The starting design was an antibody Fv modelled against a DUF4440 domain-containing protein, lying across a surface made largely of helices and loops.

Target sequence: MTISFNDPVKQEIWATLRALNDAWTQGDPDDLVNYFHPNMVAITATDRLRRDGAAECLAGWKGFAEATQIHHWEEIDPVIHVYGDAAVVAYYFDMSFTMGGQTINMGGRDMFFFAREKGRWWAVADQFSAYPA

Starting Fv, with each chain numbered sequentially: VH: DVQLQESGPSLVKPSQTLSLTCSVTGDTDFFGMWSWIRKFPGNRLEYMGYVNVLGSTNYNPSLKSRISITRDTSKNQYYLDLNSVTTEDTATYYCANVFFDYWGQGTLVTVSA VL: DIVLTQSPATLSVTPGNSVSLSCRASQSVSNLLHWYQQKSHESPRLLIKYGSILESGIPSRFSGSGSGTDFTLSINSVETEDFGMYFCQQDYGKGRTFGGGTKLEIK

In silico complex, binder last:
Amino acid sequence: MTISFNDPVKQEIWATLRALNDAWTQGDPDDLVNYFHPNMVAITATDRLRRDGAAECLAGWKGFAEATQIHHWEEIDPVIHVYGDAAVVAYYFDMSFTMGGQTINMGGRDMFFFAREKGRWWAVADQFSAYPA
Amino acid sequence: DVQLQESGPSLVKPSQTLSLTCSVTGDTDFFGMWSWIRKFPGNRLEYMGYVNVLGSTNYNPSLKSRISITRDTSKNQYYLDLNSVTTEDTATYYCANVFFDYWGQGTLVTVSA
Amino acid sequence: DIVLTQSPATLSVTPGNSVSLSCRASQSVSNLLHWYQQKSHESPRLLIKYGSILESGIPSRFSGSGSGTDFTLSINSVETEDFGMYFCQQDYGKGRTFGGGTKLEIK
């Protein structure tokens, strides 16, 4: 089932988020910088410190994608709230991947913040929160 | 506003390297990710590759052995080198941003003996 | 490589009539499919992004639909400035490819 939104603005934000997630799950992780604002900040499930800026964020996503073989990724029950040129996207996720010869199944929640600049929506923040093991 | 301008030779001999420059001016806050596309006689468009803000490249697999895209961020210039050209490389060459929503005017390059 | 097949290659239309242009991908590209117009002696212009999102400044007579493998660009009530080449382009996975194009010409 294809997730879609009737609101054209929400649909564009969703399409951008889908492109971002396709890049690291199925595509070329280097394409993530096409969606990351230069000042993006990310908080991961396991790092003690935040990642500041597009380069540090790319290193995180690319490092994971290169260390794993991703078998399944799904965004579940997304919600999008738009506040002018800012937006929040939240969804549950489910994924399966192999790392170091071990297949891992993981679920959790993901919350992205977007800002519209020069006619495009950019990811400006992300909090990735895996469910406890 | 961003403006892109291609420059370089209009005629290149077979077996030589085609070298083009893309000069970018205006509001470069679009994060400096630039690509090369070409249009053959007969209206076929071909993506060639891009270079991102971190200096990493993505190349069309059919060109990977012959193509190099580099940059000089201090000049806002982006360079295409295509080695070992043949007459089949005759095309109009465009630079564009990575989303292909900003394009240069294009420059026709003819490969002929 | 993901091959994009556009049909028809040429479409003749009388101004005021409506048309649909097809782009079929050799495998799913999700909604990472975009449409461009190129008039004679001009650079390509983005019309539709992500399958269905109209680019700012593009007339509302243009629309896009589809996802996965089958995409359609529709032009309601074609105007004389709409004649030219139309290309689809995907940026799914590794590599980016264009379709072969559809020439929209006056009947």

Heavy-chain loops covered target V33, N34 and A55 and reached across to K118, R120 and W122. The light chain lay along the target helix bearing E12, A15 and A19. The chains met at target D31, which took a hydrogen bond from heavy-chain Y50 and a salt bridge from light-chain R96. All structures and binding outcomes here were computed, not measured.

Bearing light-chain Y50R/G93Y, the first mutant was predicted to bind far less strongly than the start. Y50 had rested on target A15, and G93 had grazed target G27. The mutant could not be placed reliably, so neither mutation could be singled out. A charge beside alanine or a ring in place of glycine might each fit badly.

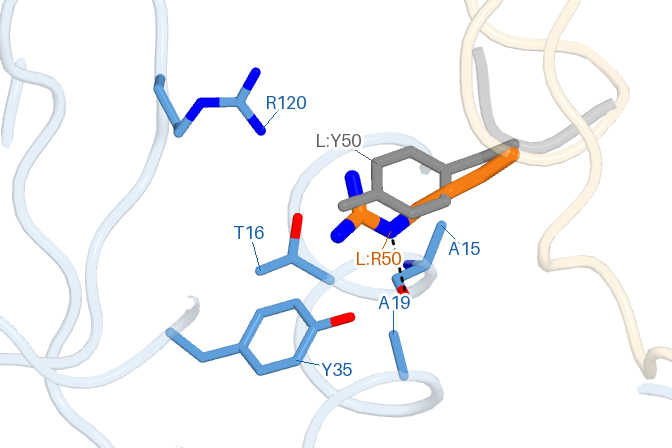
Light-chain Y50R is shown near target A15, T16 and A19, with the old side chain gray, the new one orange and target residues blue. The close-ups each come from a single predicted structure, whose polar contacts are dashed; the text follows the consensus of the predictions, so the two can differ.

Light-chain N31D, applied to the starting design, yielded a far looser predicted binder. N31 had only brushed target A15 and R18, and the mutant had no dependable pose. Such faint contacts did not explain the loss.

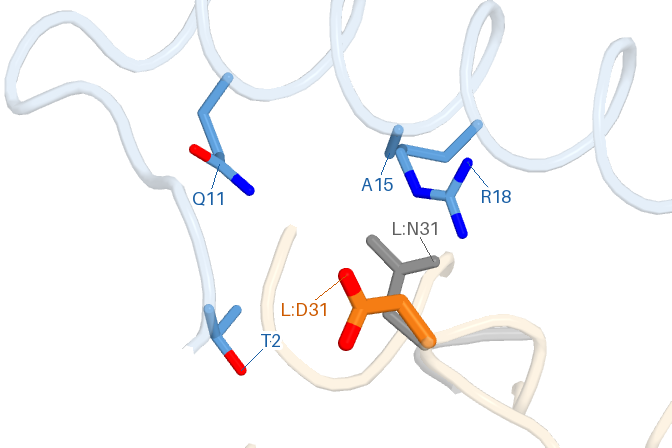
Light-chain N31D is shown with target Q11, A15 and R18.

The heavy-chain L54Y/F99I mutant was seemingly a stronger binder in the model and became the running best. L54 had packed against target A55 alone, whereas tyrosine spread over V33, A54, A55 and L58 and hydrogen-bonded to the A55 backbone. Heavy-chain I99 kept phenylalanine's contacts with target N34 and R120, gave up W122, and added a backbone hydrogen bond to R120. Fuller cover of a hydrophobic patch plausibly helped, though either mutation could have contributed.

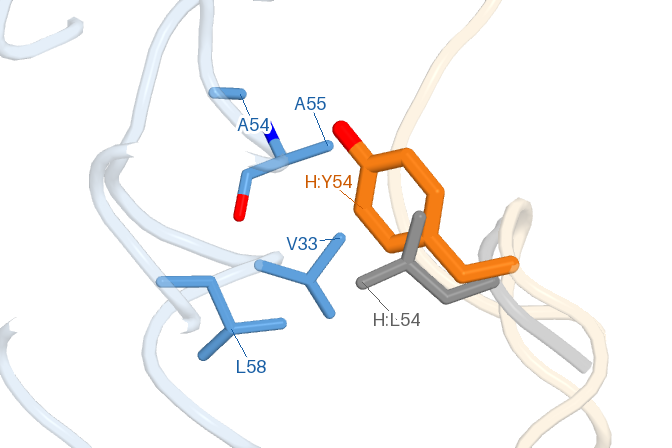
Heavy-chain L54Y is shown with target V33, A54, A55 and L58.

The short version for heavy-chain Y50F was likely worse binding than the running best. Without the hydroxyl, the hydrogen bond to target D31 vanished and the ring hardly reached that residue. This suggested that the position needed a polar group to partner the target's carboxylate.

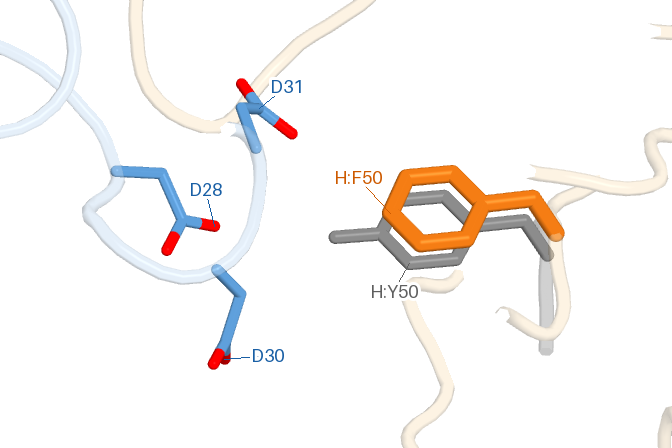
Heavy-chain Y50F is shown with target D28, D30 and D31.

With light-chain L32Y, predicted affinity probably decreased, though the call was uncertain. Tyrosine kept leucine's contact with target A19, packed against and hydrogen-bonded to D22, and bonded to the R18 backbone. However, light-chain S30 lost its own bond to target D22, and light-chain Y92 stopped packing against target Q26. The larger ring may have gained its contacts at its neighbors' expense.

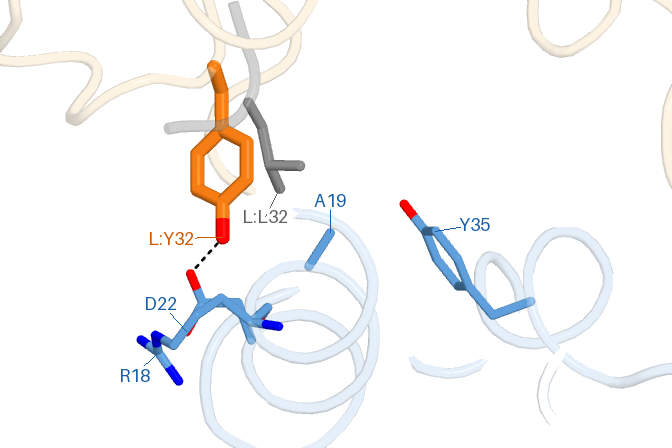
Light-chain L32Y is shown with target R18, A19, D22 and Y35.

For light-chain I53R/D91E, the computed verdict was strongly unfavorable. I53 had packed against target Q11, E12 and A15, but arginine kept only A15. Light-chain E91 put a negative charge close to target D31, which the shorter aspartate had scarcely touched. Light-chain K49 also lost its salt bridge to target E12. Lost packing and charge repulsion may both have outweighed gains such as a salt bridge from light-chain R96 to target D28.

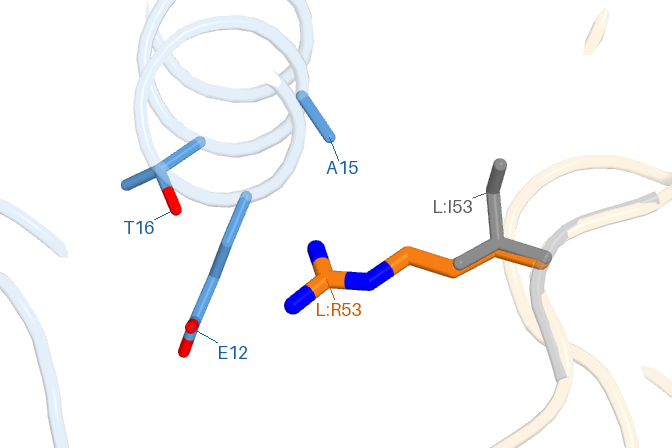
Light-chain I53R is shown with target E12, A15 and T16, with the old binder laid onto the new pose.

Carrying light-chain R96W, the Fv was expected to bind far less strongly, and no convincing pose emerged. Arginine had formed a salt bridge with target D31, which bulky, neutral tryptophan cannot do. A positive charge seemed important here.

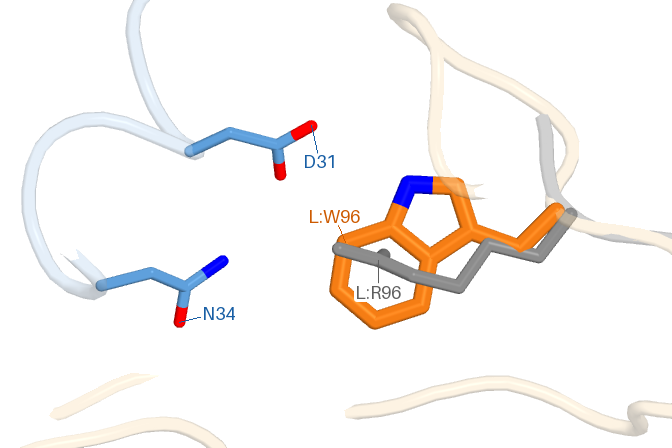
Light-chain R96W is shown with target D31 and N34, with the mutant laid onto the earlier design's pose.

Heavy-chain G32V yielded a far tighter predicted binder and was carried forward in the running best. Glycine had barely reached target V33, while valine packed against both V33 and N34. Heavy-chain F100 gained packing on target R120, as heavy-chain I99 lost it and heavy-chain M33 left target N34. A small branched side chain apparently filled space that glycine had left empty.

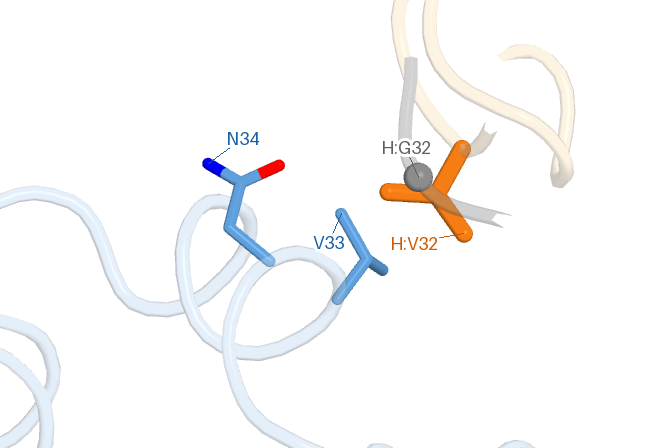
Heavy-chain G32V is shown with target V33 and N34.

Modelled with the target, heavy-chain Y54H/D101Y appeared to be a much weaker binder. Histidine only skimmed target A55 and L58, losing tyrosine's packing and backbone hydrogen bond. Heavy-chain Y101 packed against target R120, which aspartate had by then only grazed, but heavy-chain Y50 and N58 lost their bonds to target D31 and D28. A smaller, more polar ring may have suited the hydrophobic patch poorly, though the two mutations' effects could not be separated.

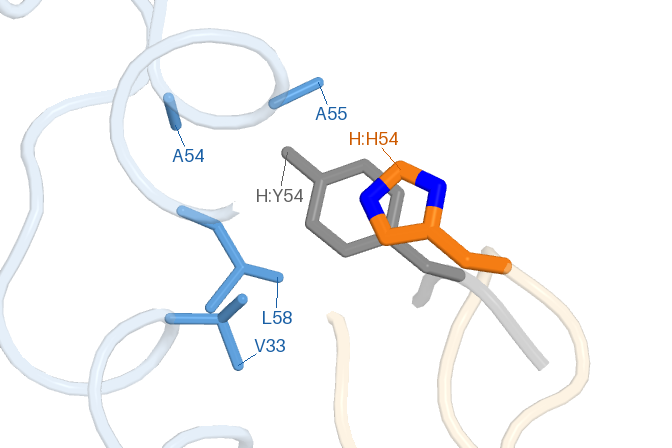
Heavy-chain Y54H is shown with target V33, A54, A55 and L58.

In brief, heavy-chain V32T likely made no real change to binding, and valine stayed. Threonine still packed against target V33, reached W122, and hydrogen-bonded to N34 where valine had packed. The two side chains have nearly the same shape, which suggested that shape mattered more than polarity here.

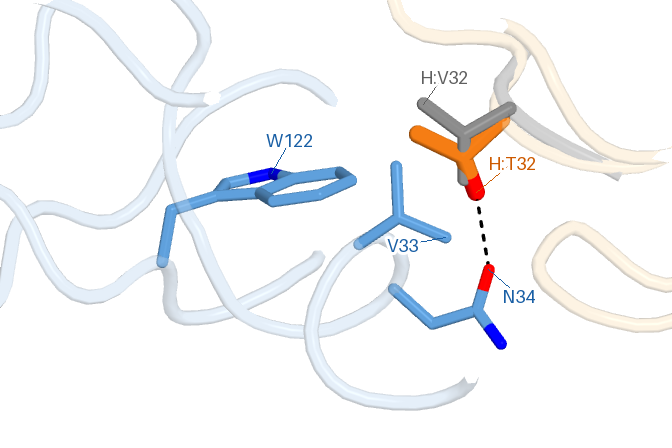
Heavy-chain V32T is shown with target V33, N34 and W122.

With heavy-chain Y50R/N52F, predicted affinity stayed about level, leaving the running best in place. Arginine exchanged tyrosine's hydrogen bonds to target D28 and D31 for a salt bridge to D28. Phenylalanine packed against target D30, V33 and L58, where asparagine had made little contact. Meanwhile, heavy-chain Y54 lost its hold on target V33 and A55, so the two rings may have competed for one patch.

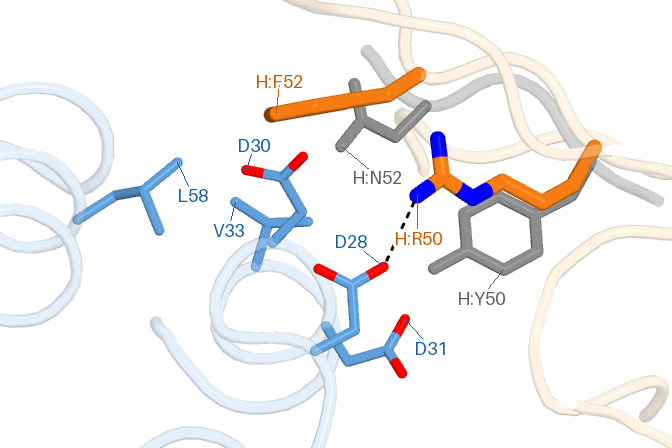
Heavy-chain Y50R/N52F is shown with target D28, D30, D31, V33 and L58.

The predicted verdict on light-chain E55R/K94N was heavily unfavorable. E55 had formed a salt bridge with target R120, but arginine found no stable contact, and heavy-chain I99 lost its backbone bond to R120. At light-chain position 94, both side chains only brushed the target loop around D28. Reversing the charge opposite R120 was the likelier cause, although it was not tested alone.

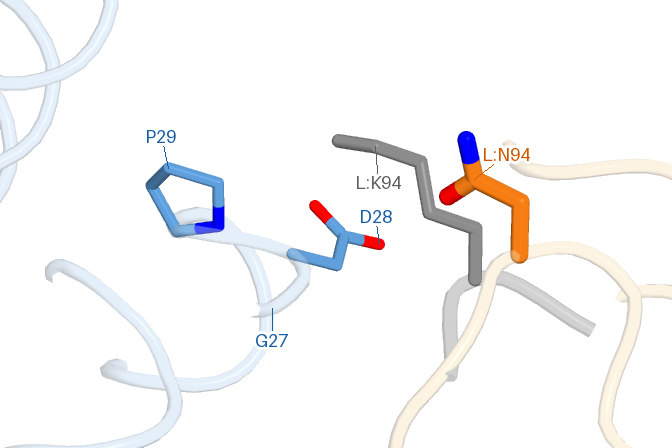
Light-chain K94N is shown with target G27, D28 and P29.

Bearing heavy-chain V32L and light-chain L32V, the Fv was predicted to bind much less strongly. The heavy-chain leucine kept target V33 but lost N34, while the light-chain valine still packed against target A19. Leucine may have fitted poorly where the shorter valine and threonine had sat, but this small contact change did not fully explain the drop, and the light-chain mutation could have shared in it.

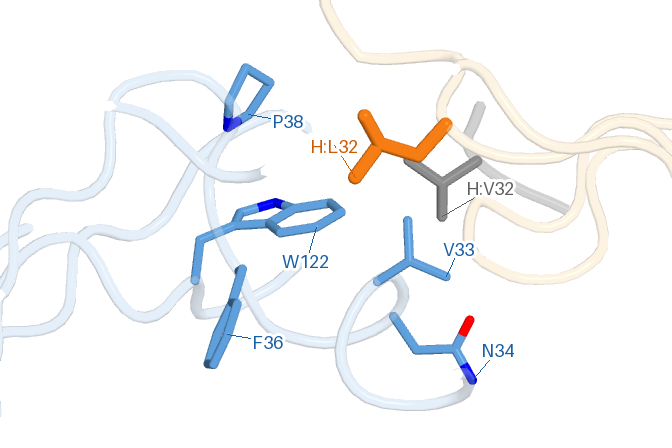
Heavy-chain V32L is shown with target V33, N34, F36, P38 and W122.

Light-chain Y92L/R96K gave a tighter predicted binder and became the running best. Leucine gave up tyrosine's hydrogen bond to target Q26 but packed across D22, Q26 and G27, and light-chain L32 also gained target D22. Lysine preserved the salt bridge to target D31, consistent with a need for positive charge there. Broader packing may have offset light-chain D91 now lying near the like-charged target D31, though neither mutation was isolated.

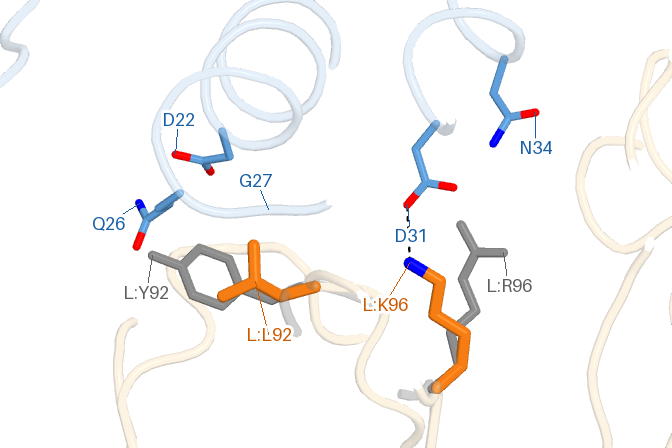
Light-chain Y92L/R96K is shown with target D22, Q26, G27, D31 and N34.

The mutant combining heavy-chain Y54M with light-chain N31L seemed no different as a binder in the model and was not kept. Methionine covered target V33, A54, A55 and L58 without tyrosine's backbone hydrogen bond. Leucine packed against target R18 and A19, where asparagine had only grazed D22. Hydrophobic cover may have been enough at heavy-chain position 54, or the new light-chain packing may have masked a loss.

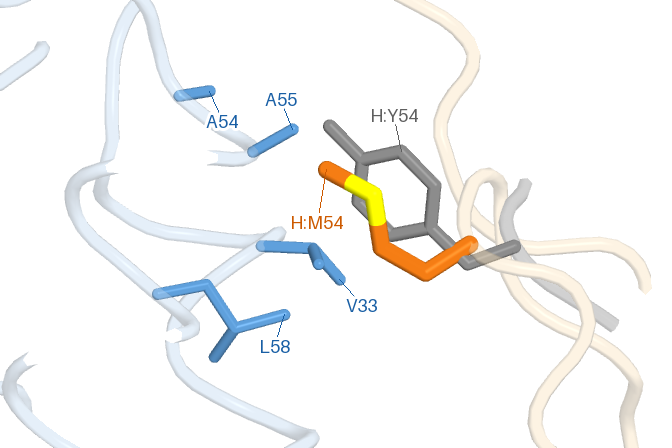
Heavy-chain Y54M is shown with target V33, A54, A55 and L58.

For heavy-chain Y50R alone, the short version was likely no change in binding, so tyrosine remained. Arginine replaced the hydrogen bond to target D31 with salt bridges to D28 and D31, and heavy-chain N52 gained a bond to the target D30 backbone. Set beside Y50F, this suggested that the acidic patch needed a hydrogen-bond donor here, with no clear reward for adding charge.

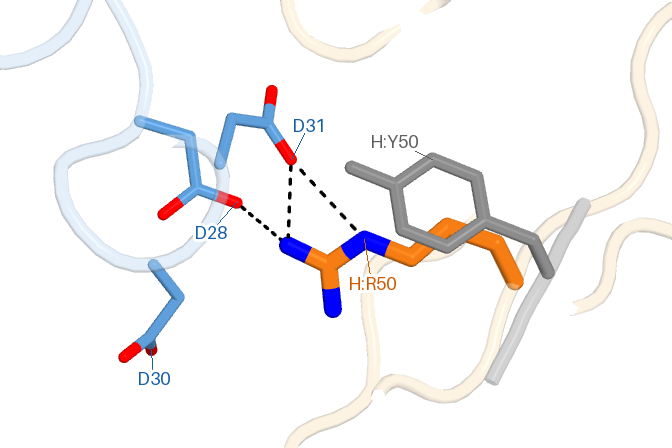
Heavy-chain Y50R is shown with target D28, D30 and D31.

The best design overall carried heavy-chain G32V/L54Y/F99I and light-chain Y92L/R96K. It had a confidently modelled interface and was predicted to bind far better than the start.

Final Fv: VH: DVQLQESGPSLVKPSQTLSLTCSVTGDTDFFVMWSWIRKFPGNRLEYMGYVNVYGSTNYNPSLKSRISITRDTSKNQYYLDLNSVTTEDTATYYCANVIFDYWGQGTLVTVSA VL: DIVLTQSPATLSVTPGNSVSLSCRASQSVSNLLHWYQQKSHESPRLLIKYGSILESGIPSRFSGSGSGTDFTLSINSVETEDFGMYFCQQDLGKGKTFGGGTKLEIK

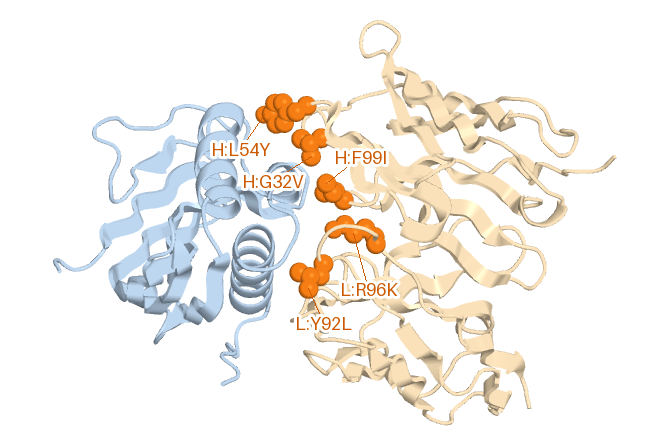
The final complex is shown with the target pale blue, the Fv pale orange and the side chains that differ from the start as orange spheres.

Taken together, the predictions favored close packing around target V33 and polar partners for target D31. The clearest gain came from a small, beta-branched residue at heavy-chain position 32, with valine or threonine serving about equally. Tyrosine at heavy-chain 54, or possibly methionine, suited the patch formed by target V33, A55 and L58. Target D31 was best met by a donor at heavy-chain 50, tyrosine or arginine, and a positive charge at light-chain 96, arginine or lysine. On less direct evidence, the predictions also favored keeping light-chain L32, Y50 and I53 against the target helix, leucine at light-chain 92, and an acid at light-chain 55 opposite target R120.

They argued against stripping target D31 of either partner, against aspartate at light-chain 31 and, tentatively, against tyrosine at light-chain 32. Arginine at light-chain 50, 53 or 55, glutamate at light-chain 91, leucine at heavy-chain 32 and histidine at heavy-chain 54 were also suspect, though each appeared only alongside another mutation.